Variants of a minibinder against a Shewanella Fis family protein

The target, a putative Fis family transcriptional regulator from Shewanella (possibly one domain of it): MRKTDKKIDNAIRLALTQVCEALKDEVEGFIWLTHSVNFSQGLDSLVITFMFESQALLDKANSEQQTLQMIALAQASLEMENICLANPKKQCRFKVND

The starting design, a 90-residue minibinder: NEEENEPWRKGFEDKEARELIERLAELIEEARERLKVRAFGRLDEKGRLHIFLEKAPGKVTNQLDPPEPELRKEVLRYVIREFEEFLAAQ

In silico complex, binder last:
């Protein structure tokens, strides 16, 4: 990794840590998140994955539009670190921990 | 040895959690030695666990520790599976 890539990745990690802390008591079934990025392809390759404990709780969160709120929070938190998600809905994924 | 002294590997009283930590440490060492990739665990200033893997130059994955201590074993099982799948695909 280049020094500038390390700085950007640290900023992503900082923003998403705050997202995780904010969501822990707000979204039933949310347990943790991860991110992946390929700096040779730029920040359009940034993917944030929100992990849920069950499909039932993910479906509930989705039906209550909480997943849209989670995407918006991640976008806003990253923007505070000068990181823009070009396509937030494609760059955020939701998975169930089996 | 450096992996055995890393802070992220210590402080677990639960036998299952210690076994998961030991397994993850083995996988991290295998990734470092066999594939020459950057991989490590780290505690941030508030004690949250971050597991880093650079699968290829500039291709990074970070796993963030959950806010609840009991969920940490679930994170460890997930990260172990991710490392096992990555290593098996090589």
């Amino acid at each position: 990794m280049r020094k500038t890539d390390k700085k950007i990745d640290n900023a992503i990690r900082l923003a998403l840590t705050q997202v995780c802390e904010a969501l822990k008591d707000e979204v039933e079934g949310f347990i943790w998140l991860t991110h992946s990025v390929n700096f040779s392809q730029g920040l359009d390759s940034l993917v944030i994955t929100f992990m849920f404990e069950s499909q039932a709780l993910l479906d509930k969160a989705n039906s209550e539009q909480q997943t849209l709120q989670m995407i918006a929070l991640a976008q806003a938190s990253l923007e505070m670190e000068n990181i823009c998600l070009a396509n937030p809905k494609k760059q955020c994924r939701f998975k169930v921990n089996d | 040895n450096e992996e055995e002294n890393e802070p992220w590997r210590k402080g677990f009283e639960d036998k299952e959690a210690r076994e998961l930590i030991e397994r993850l440490a083995e996988l991290i060492e295998e990734a470092r030695e066999r594939l020459k990739v950057r991989a490590f665990g780290r505690l941030d200033e508030k004690g949250r666990l971050h597991i880093f893997l650079e699968k290829a130059p500039g291709k990074v994955t970070n796993q963030l520790d959950p806010p609840e201590p009991e969920l940490r074993k679930e994170v460890l099982r997930y990260v172990i599976r991710e490392f096992e799948e990555f290593l098996a695909a090589q």

Structures and changes in binding alike were computed, and none was measured at the bench. The site comprised an exposed target strand, from Ile31 to Asn38, and the neighbouring helix bearing Asp9, Arg13, Thr17 and Cys20. The binder's third strand paired with that strand through the backbones of Val60, Asn62 and Leu64. Its second strand faced the target's helix and Met1, while its third helix lay over target Ile31, Trp32 and Met51.

The first variant combined R42S and F52G. Binder Arg42, on the first strand, had sat near the similarly charged target Arg13, and Phe52, on the second, had rested on target Met1. The predicted consequence for complex formation was a loss. Neither new residue held a lasting contact, and binder Glu54 lost its hydrogen bond to the Met1 backbone, although binder Arg38 and Phe40 now met Met1 and Arg13, respectively. Removing the ring may have cost more than easing the repulsion returned.

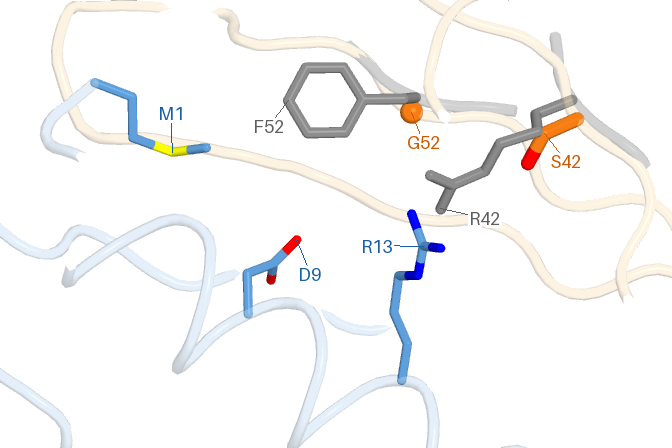
R42S and F52G near target Met1, Asp9 and Arg13, with old side chains in gray, new ones in orange and target residues in blue. Here and below, any dashes link polar atoms that lie close in one sampled model; the text goes by what most predictions agree on, which may be fewer bonds.

L64I and V75Y came next. Binder Leu64 had nestled among target Thr17, Cys20 and Leu33, and Val75, in the third helix, had touched target Trp32. The variant's predicted affinity sank far below that of the starting design. No reliable bound arrangement emerged, so a poorly fitting branch at 64 and crowding at 75 both remained possible causes.

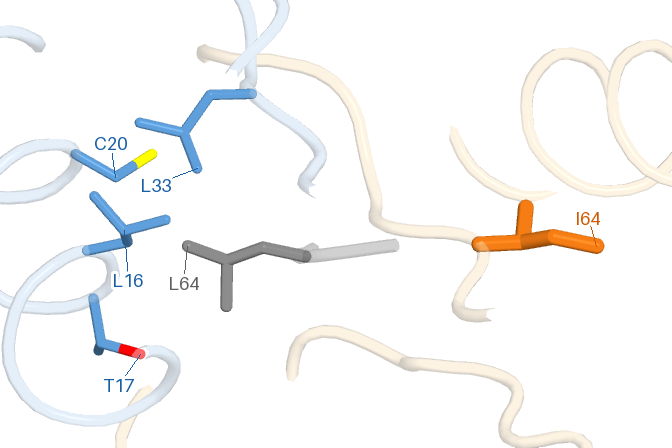
L64I laid onto the earlier design's pose, beside target Leu16, Thr17, Cys20 and Leu33.

V60Q changed a third-strand residue whose side chain touched target Met1 and whose backbone paired with target Val37. There was reason to expect much weaker binding from it. The binder could no longer be placed with confidence. A flexible, polar amide was perhaps a poor substitute for a compact side chain that packs readily and favors a strand.

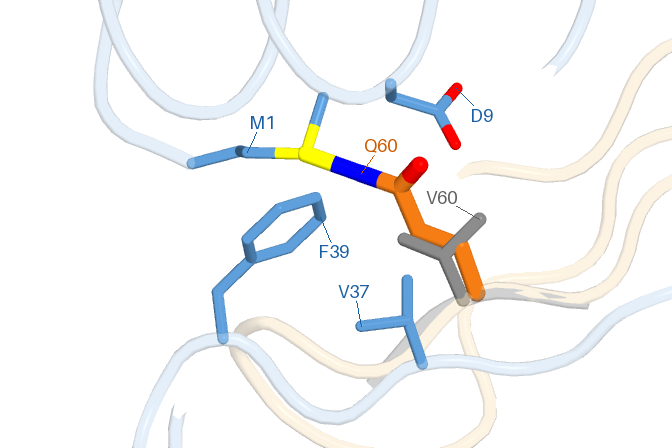
V60Q with target Met1, Asp9, Val37 and Phe39.

E54D was paired with R81K. Binder Glu54, on the second strand, had lain against target Met1 and hydrogen-bonded to its backbone, whereas Arg81, in the third helix, only grazed target Asn97. The computed effect on binding was a large loss, with no dependable pose. Both substitutions preserved charge, which suggested that side-chain length or shape mattered at one site or both.

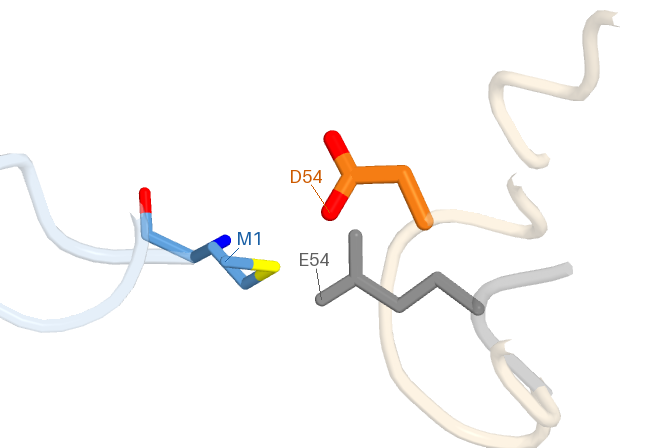
E54D laid onto the earlier design's pose, next to target Met1.

V60K and N62W both altered the pairing strand, where binder Val60 met target Met1 and Asn62 hydrogen-bonded to target Asp9 and His35. Modelled affinity fell far below that of the start, and the binder's placement became uncertain. Tryptophan could hardly have reproduced the small amide's bonds, and lysine put a long charged chain at a packing position, but the effects were not separable.

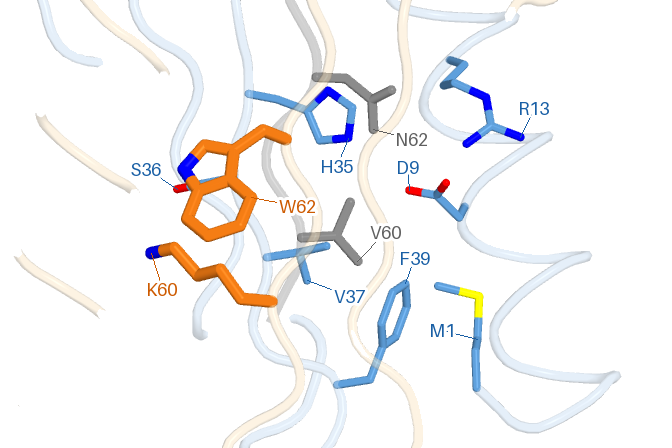
V60K and N62W with target Met1, Asp9, Arg13, His35 and Val37.

F52L and L64H replaced the binder's ring on target Met1 and its leucine against target Thr17, Cys20 and Leu33. The pair was expected to weaken binding greatly. There was no trustworthy complex to inspect, though a polar imidazole plausibly suited the largely nonpolar patch around position 64 poorly.

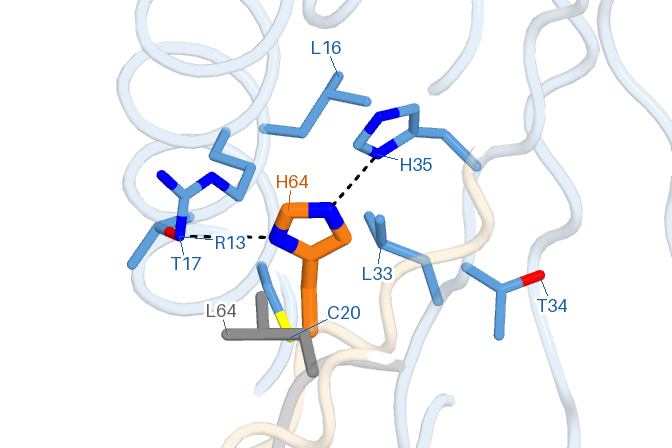
L64H among target Leu16, Thr17, Cys20 and Leu33.

E74K reversed a charge in the binder's third helix, where Glu74 had brushed target Ile31, Trp32 and Asn97. The predicted result for complex formation was a gain. Lys74 made only glancing contacts too, but one was with target Glu53, so a better charge match was the likely reason. This variant became the best design so far, and E74K was carried forward.

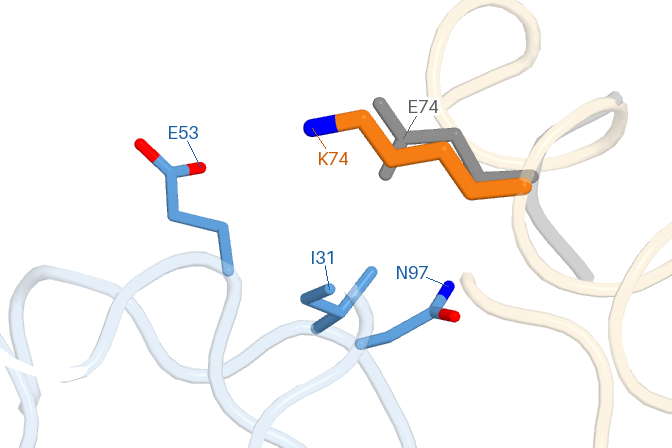
E74K with target Ile31, Glu53 and Asn97.

H50R and N62Y were made on that background. Binder His50, on the second strand, had leaned on target Arg13, and Asn62 had hydrogen-bonded to target Asp9, Thr34 and His35. Predicted affinity dropped far below that of the best design so far, and no convincing pose remained. Arginine may have repelled Arg13, or tyrosine may have been too large for the asparagine's polar niche.

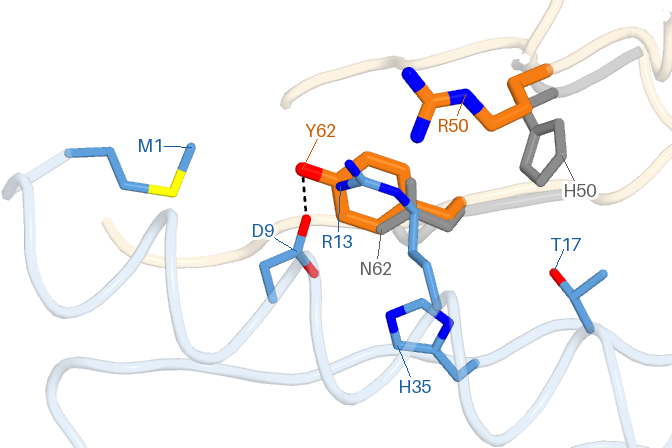
H50R and N62Y with target Asp9, Arg13, Thr17 and His35.

The next variant carried E3D and Y78L. Binder Glu3, in the N-terminal loop, had scarcely reached target Lys6, while Tyr78, in the third helix, covered target Trp32 and Met51. The calculations pointed to much weaker binding. Asp3 had no regular partner, and Leu78 touched Trp32 and target Asn97 but not Met51. Losing the broad aromatic face seemed the likelier cause, even though binder Gln63 gained contact with Trp32.

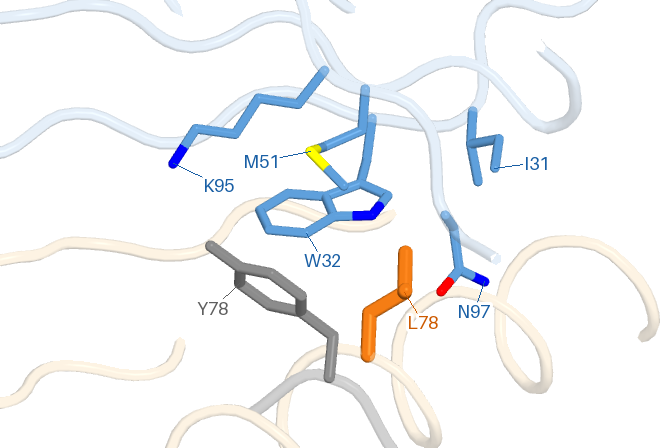
Y78L with target Trp32, Met51 and Asn97.

K59L altered the start of the binder's third strand, where Lys59 lay along target Asn38. The modelled consequence for binding was a large loss, and the binder had no well-defined position. That modest contact did not explain so large an effect, although leucine may have been ill suited to a polar neighbour.

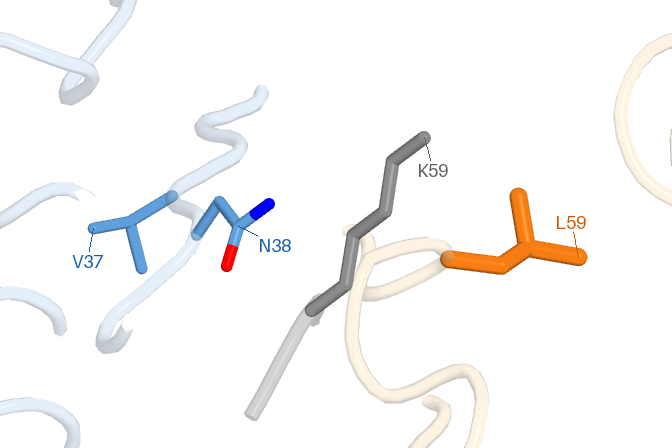
K59L laid onto the earlier design's pose, by target Val37 and Asn38.

Q63Y and V75A were tried together. Binder Gln63, on the third strand, had hydrogen-bonded to target Thr34, and Val75 had touched target Trp32. Predicted affinity rose above that of the best design so far. Tyr63 lay against Trp32 and Thr34, Ala75 still touched Trp32, and binder Val79 joined them on that ring. Binder Thr61 gained a hydrogen bond to target Ser36, while Leu64 lost its packing against target Leu33. The larger and smaller side chains may together have enclosed the tryptophan better, and both were kept.

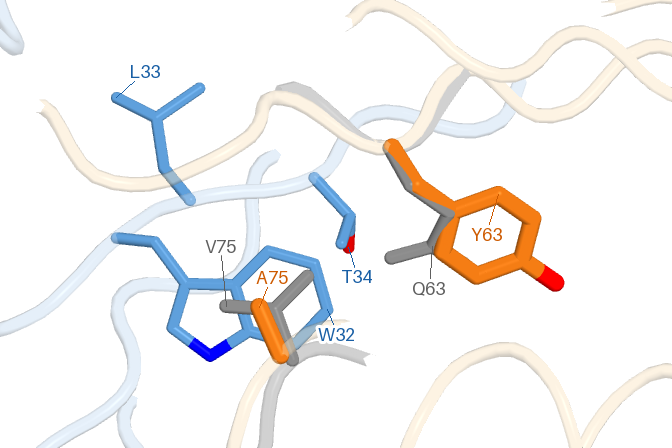
Q63Y and V75A with target Trp32, Leu33 and Thr34.

V60G and N62D followed. Binder Val60 by now touched target Met1 and Phe39, and Asn62 hydrogen-bonded to target Asp9, Arg13 and His35. Binding was expected to be much weaker. Backbone pairing survived, but Gly60 offered no packing, and Asp62 formed a salt bridge with Arg13 at the price of sitting near the negative Asp9. Binder Glu54 also lost its bond to Met1. Lost packing, a looser strand and repulsion could each have contributed.

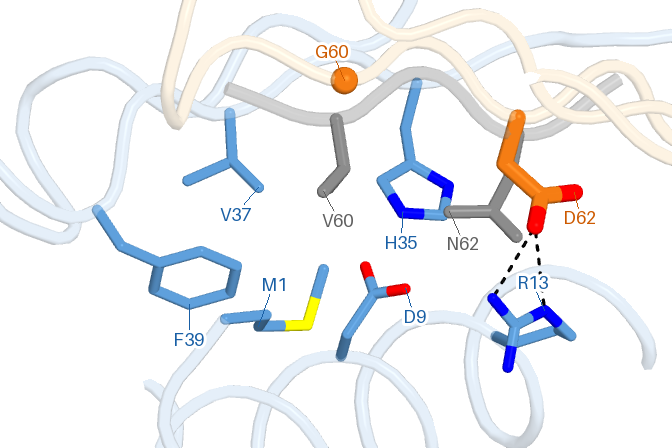
V60G and N62D with target Met1, Asp9, Arg13, His35 and Phe39.

E2N and F52W changed a binder loop residue with no lasting target contact and the ring resting on target Met1. The computed outcome for the complex was a loss. Asn2 stayed unengaged, while Trp52 kept the Met1 contact and hydrogen-bonded to target Asp9. Binder Asn62 lost its bonds to target Asp9 and Arg13, and Thr61 its bond to target Ser36, so the indole may have disturbed a more useful network.

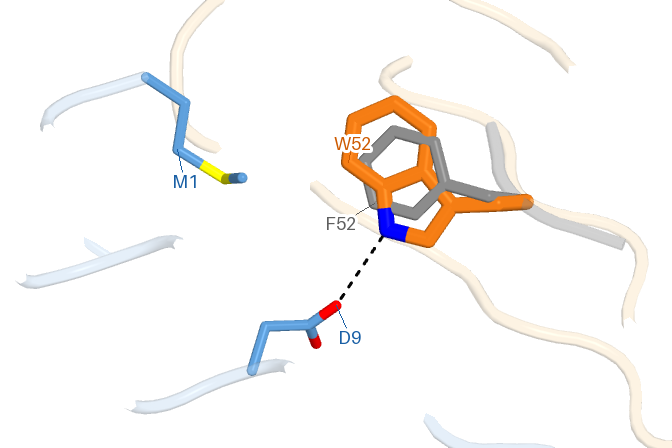
F52W with target Met1 and Asp9.

E54D was then made alone, shortening the binder side chain that bonded to the backbone of target Met1. Modelled affinity sank far below that of the best design so far. Asp54 hardly reached Met1, and the contacts of binder Thr61 with target Ser36 and binder Pro67 with target Lys24 disappeared. Glutamate's extra length apparently mattered, which could also account for the earlier result with R81K.

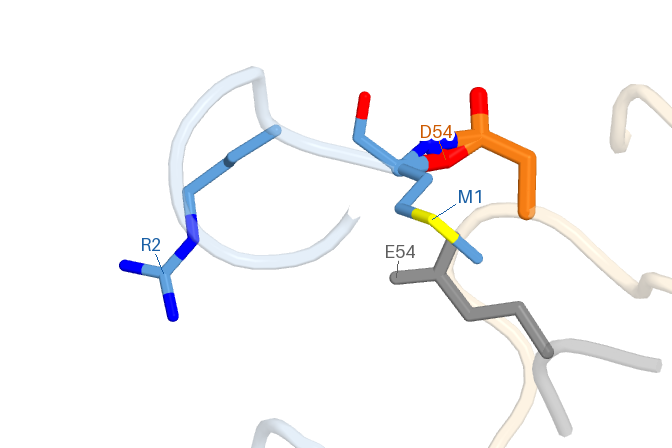
E54D near target Met1 and Arg2, with the old binder laid onto the new pose.

E3D was also made alone, in a design where binder Glu3 formed a salt bridge with target Lys6. There was reason to expect binding neither stronger nor weaker, and the substitution was not kept. The bridge vanished and so seemed dispensable, while binder Lys74 replaced Tyr63 and Val79 against target Trp32. Despite the different background, this pointed to Y78L as the source of the earlier large loss.

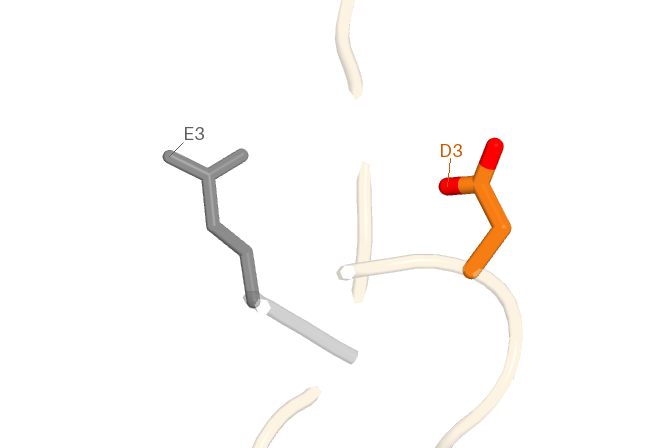
E3D with the old binder laid onto the new pose and no target residue near enough to draw.

V60H was combined with P66F. Binder Val60 had touched target Met1 and Phe39, and Pro66, in the loop after the third strand, had touched target Trp32. The predicted effect on complex formation was a gain, and both were carried forward. His60 hydrogen-bonded to target Asp9 and lay against Val37 and Phe39, and Phe66 stayed on Trp32. Binder Leu64 gained target Arg13, Leu16 and Leu33, while binder His50, Phe52 and Glu54 lost contacts. Either new ring might have improved the packing.

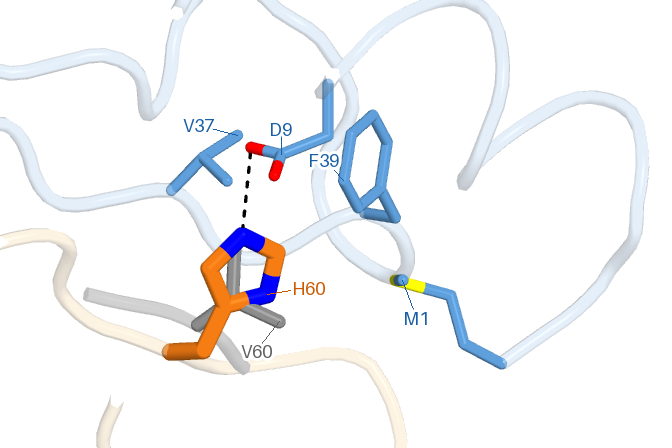
V60H with target Met1, Asp9, Val37 and Phe39.

H60V and N62D restored the valine and introduced an acid nearby. Binder His60 and Asn62 had both hydrogen-bonded to target Asp9, and Asn62 also to target His35. Predicted affinity fell below that of the best design so far. Val60 returned to target Met1 and the second-strand contacts came back, but Asp62 again sat near Asp9 while bridging to target Arg13. Trading hydrogen bonds for repulsion was a plausible cause, consistent with both Asp62 variants.

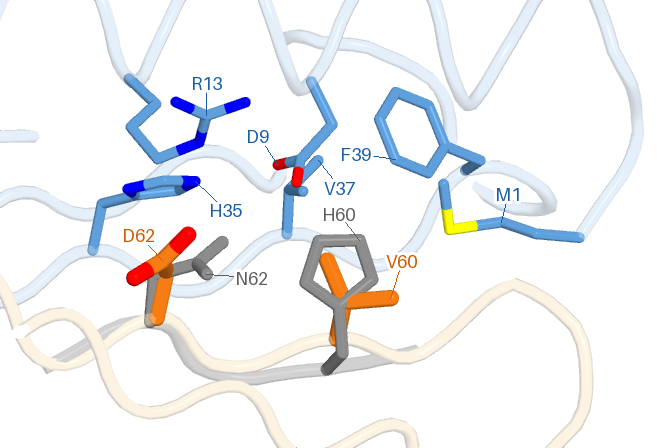
H60V and N62D with target Met1, Asp9, Arg13 and His35.

H60V was also paired with D65L. Binder His60 had contacted target Asp9, Val37 and Phe39. Asp65, ending the third strand, had lain against target Thr17, Cys20 and the similarly charged Glu21, and formed a salt bridge with target Lys24. Binding was expected to be stronger, and both substitutions were kept. Val60 and the second strand regained their contacts, while Leu65 merely brushed target Trp32. Relief of repulsion from Glu21 may have helped, but neither substitution was tested alone.

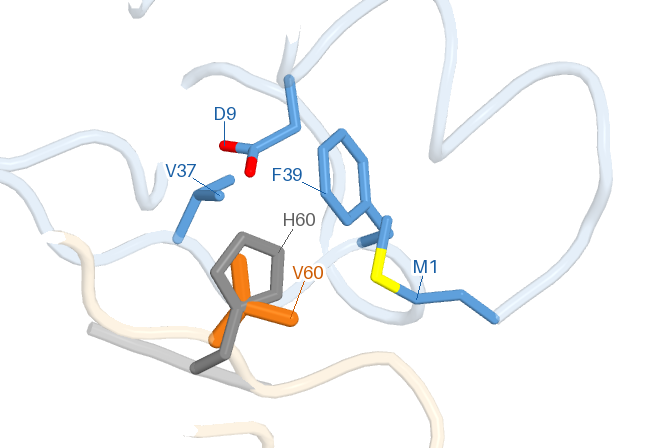
H60V with target Met1, Asp9, Val37 and Phe39.

That variant was the best overall, differing from the start by Q63Y, D65L, P66F, E74K and V75A. It was predicted to bind far better than the start, with a confidently modelled interface. Binder Phe66 sat among target Cys20, Lys24, Phe30, Ile31 and Trp32, and binder Lys74 and Glu68 formed salt bridges with target Glu53 and Lys24, respectively.

The final sequence: NEEENEPWRKGFEDKEARELIERLAELIEEARERLKVRAFGRLDEKGRLHIFLEKAPGKVTNYLLFPEPELRKKALRYVIREFEEFLAAQ

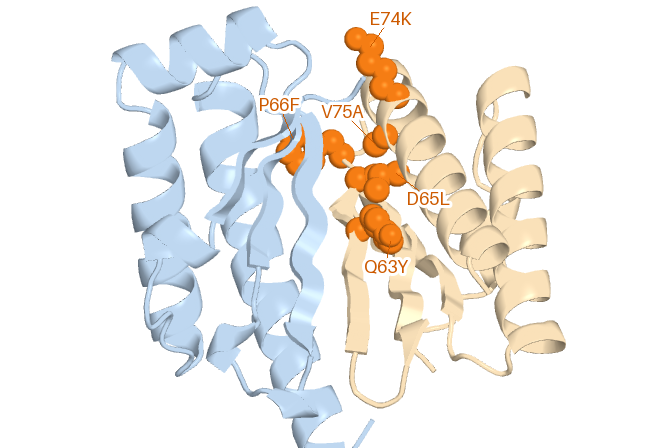
The whole final complex, with the target in pale blue, the binder in pale orange and the side chains that differ from the start as orange spheres.

The predictions favored a binder that paired a strand with target Leu33, His35 and Val37. On that strand they favored valine at 60 (histidine was accommodated alongside P66F), lysine at 59, a small neutral amide at 62 between target Asp9 and Arg13, and leucine at 64 against the target helix. Target Met1 was best served by binder Phe52 and the full reach of Glu54. Around target Trp32, the preferred set was aromatic residues at binder 63, 66 and 78 with alanine at 75, accompanied by leucine at 65 and a positive charge at 74 near target Glu53.

The clearest things to avoid, each a large predicted loss alone, were glutamine at binder 60, leucine at 59 and aspartate at 54. Paired substitutions argued less directly against an acid or bulky ring at 62, glycine or lysine at 60, and replacing Phe52, Leu64 or Tyr78.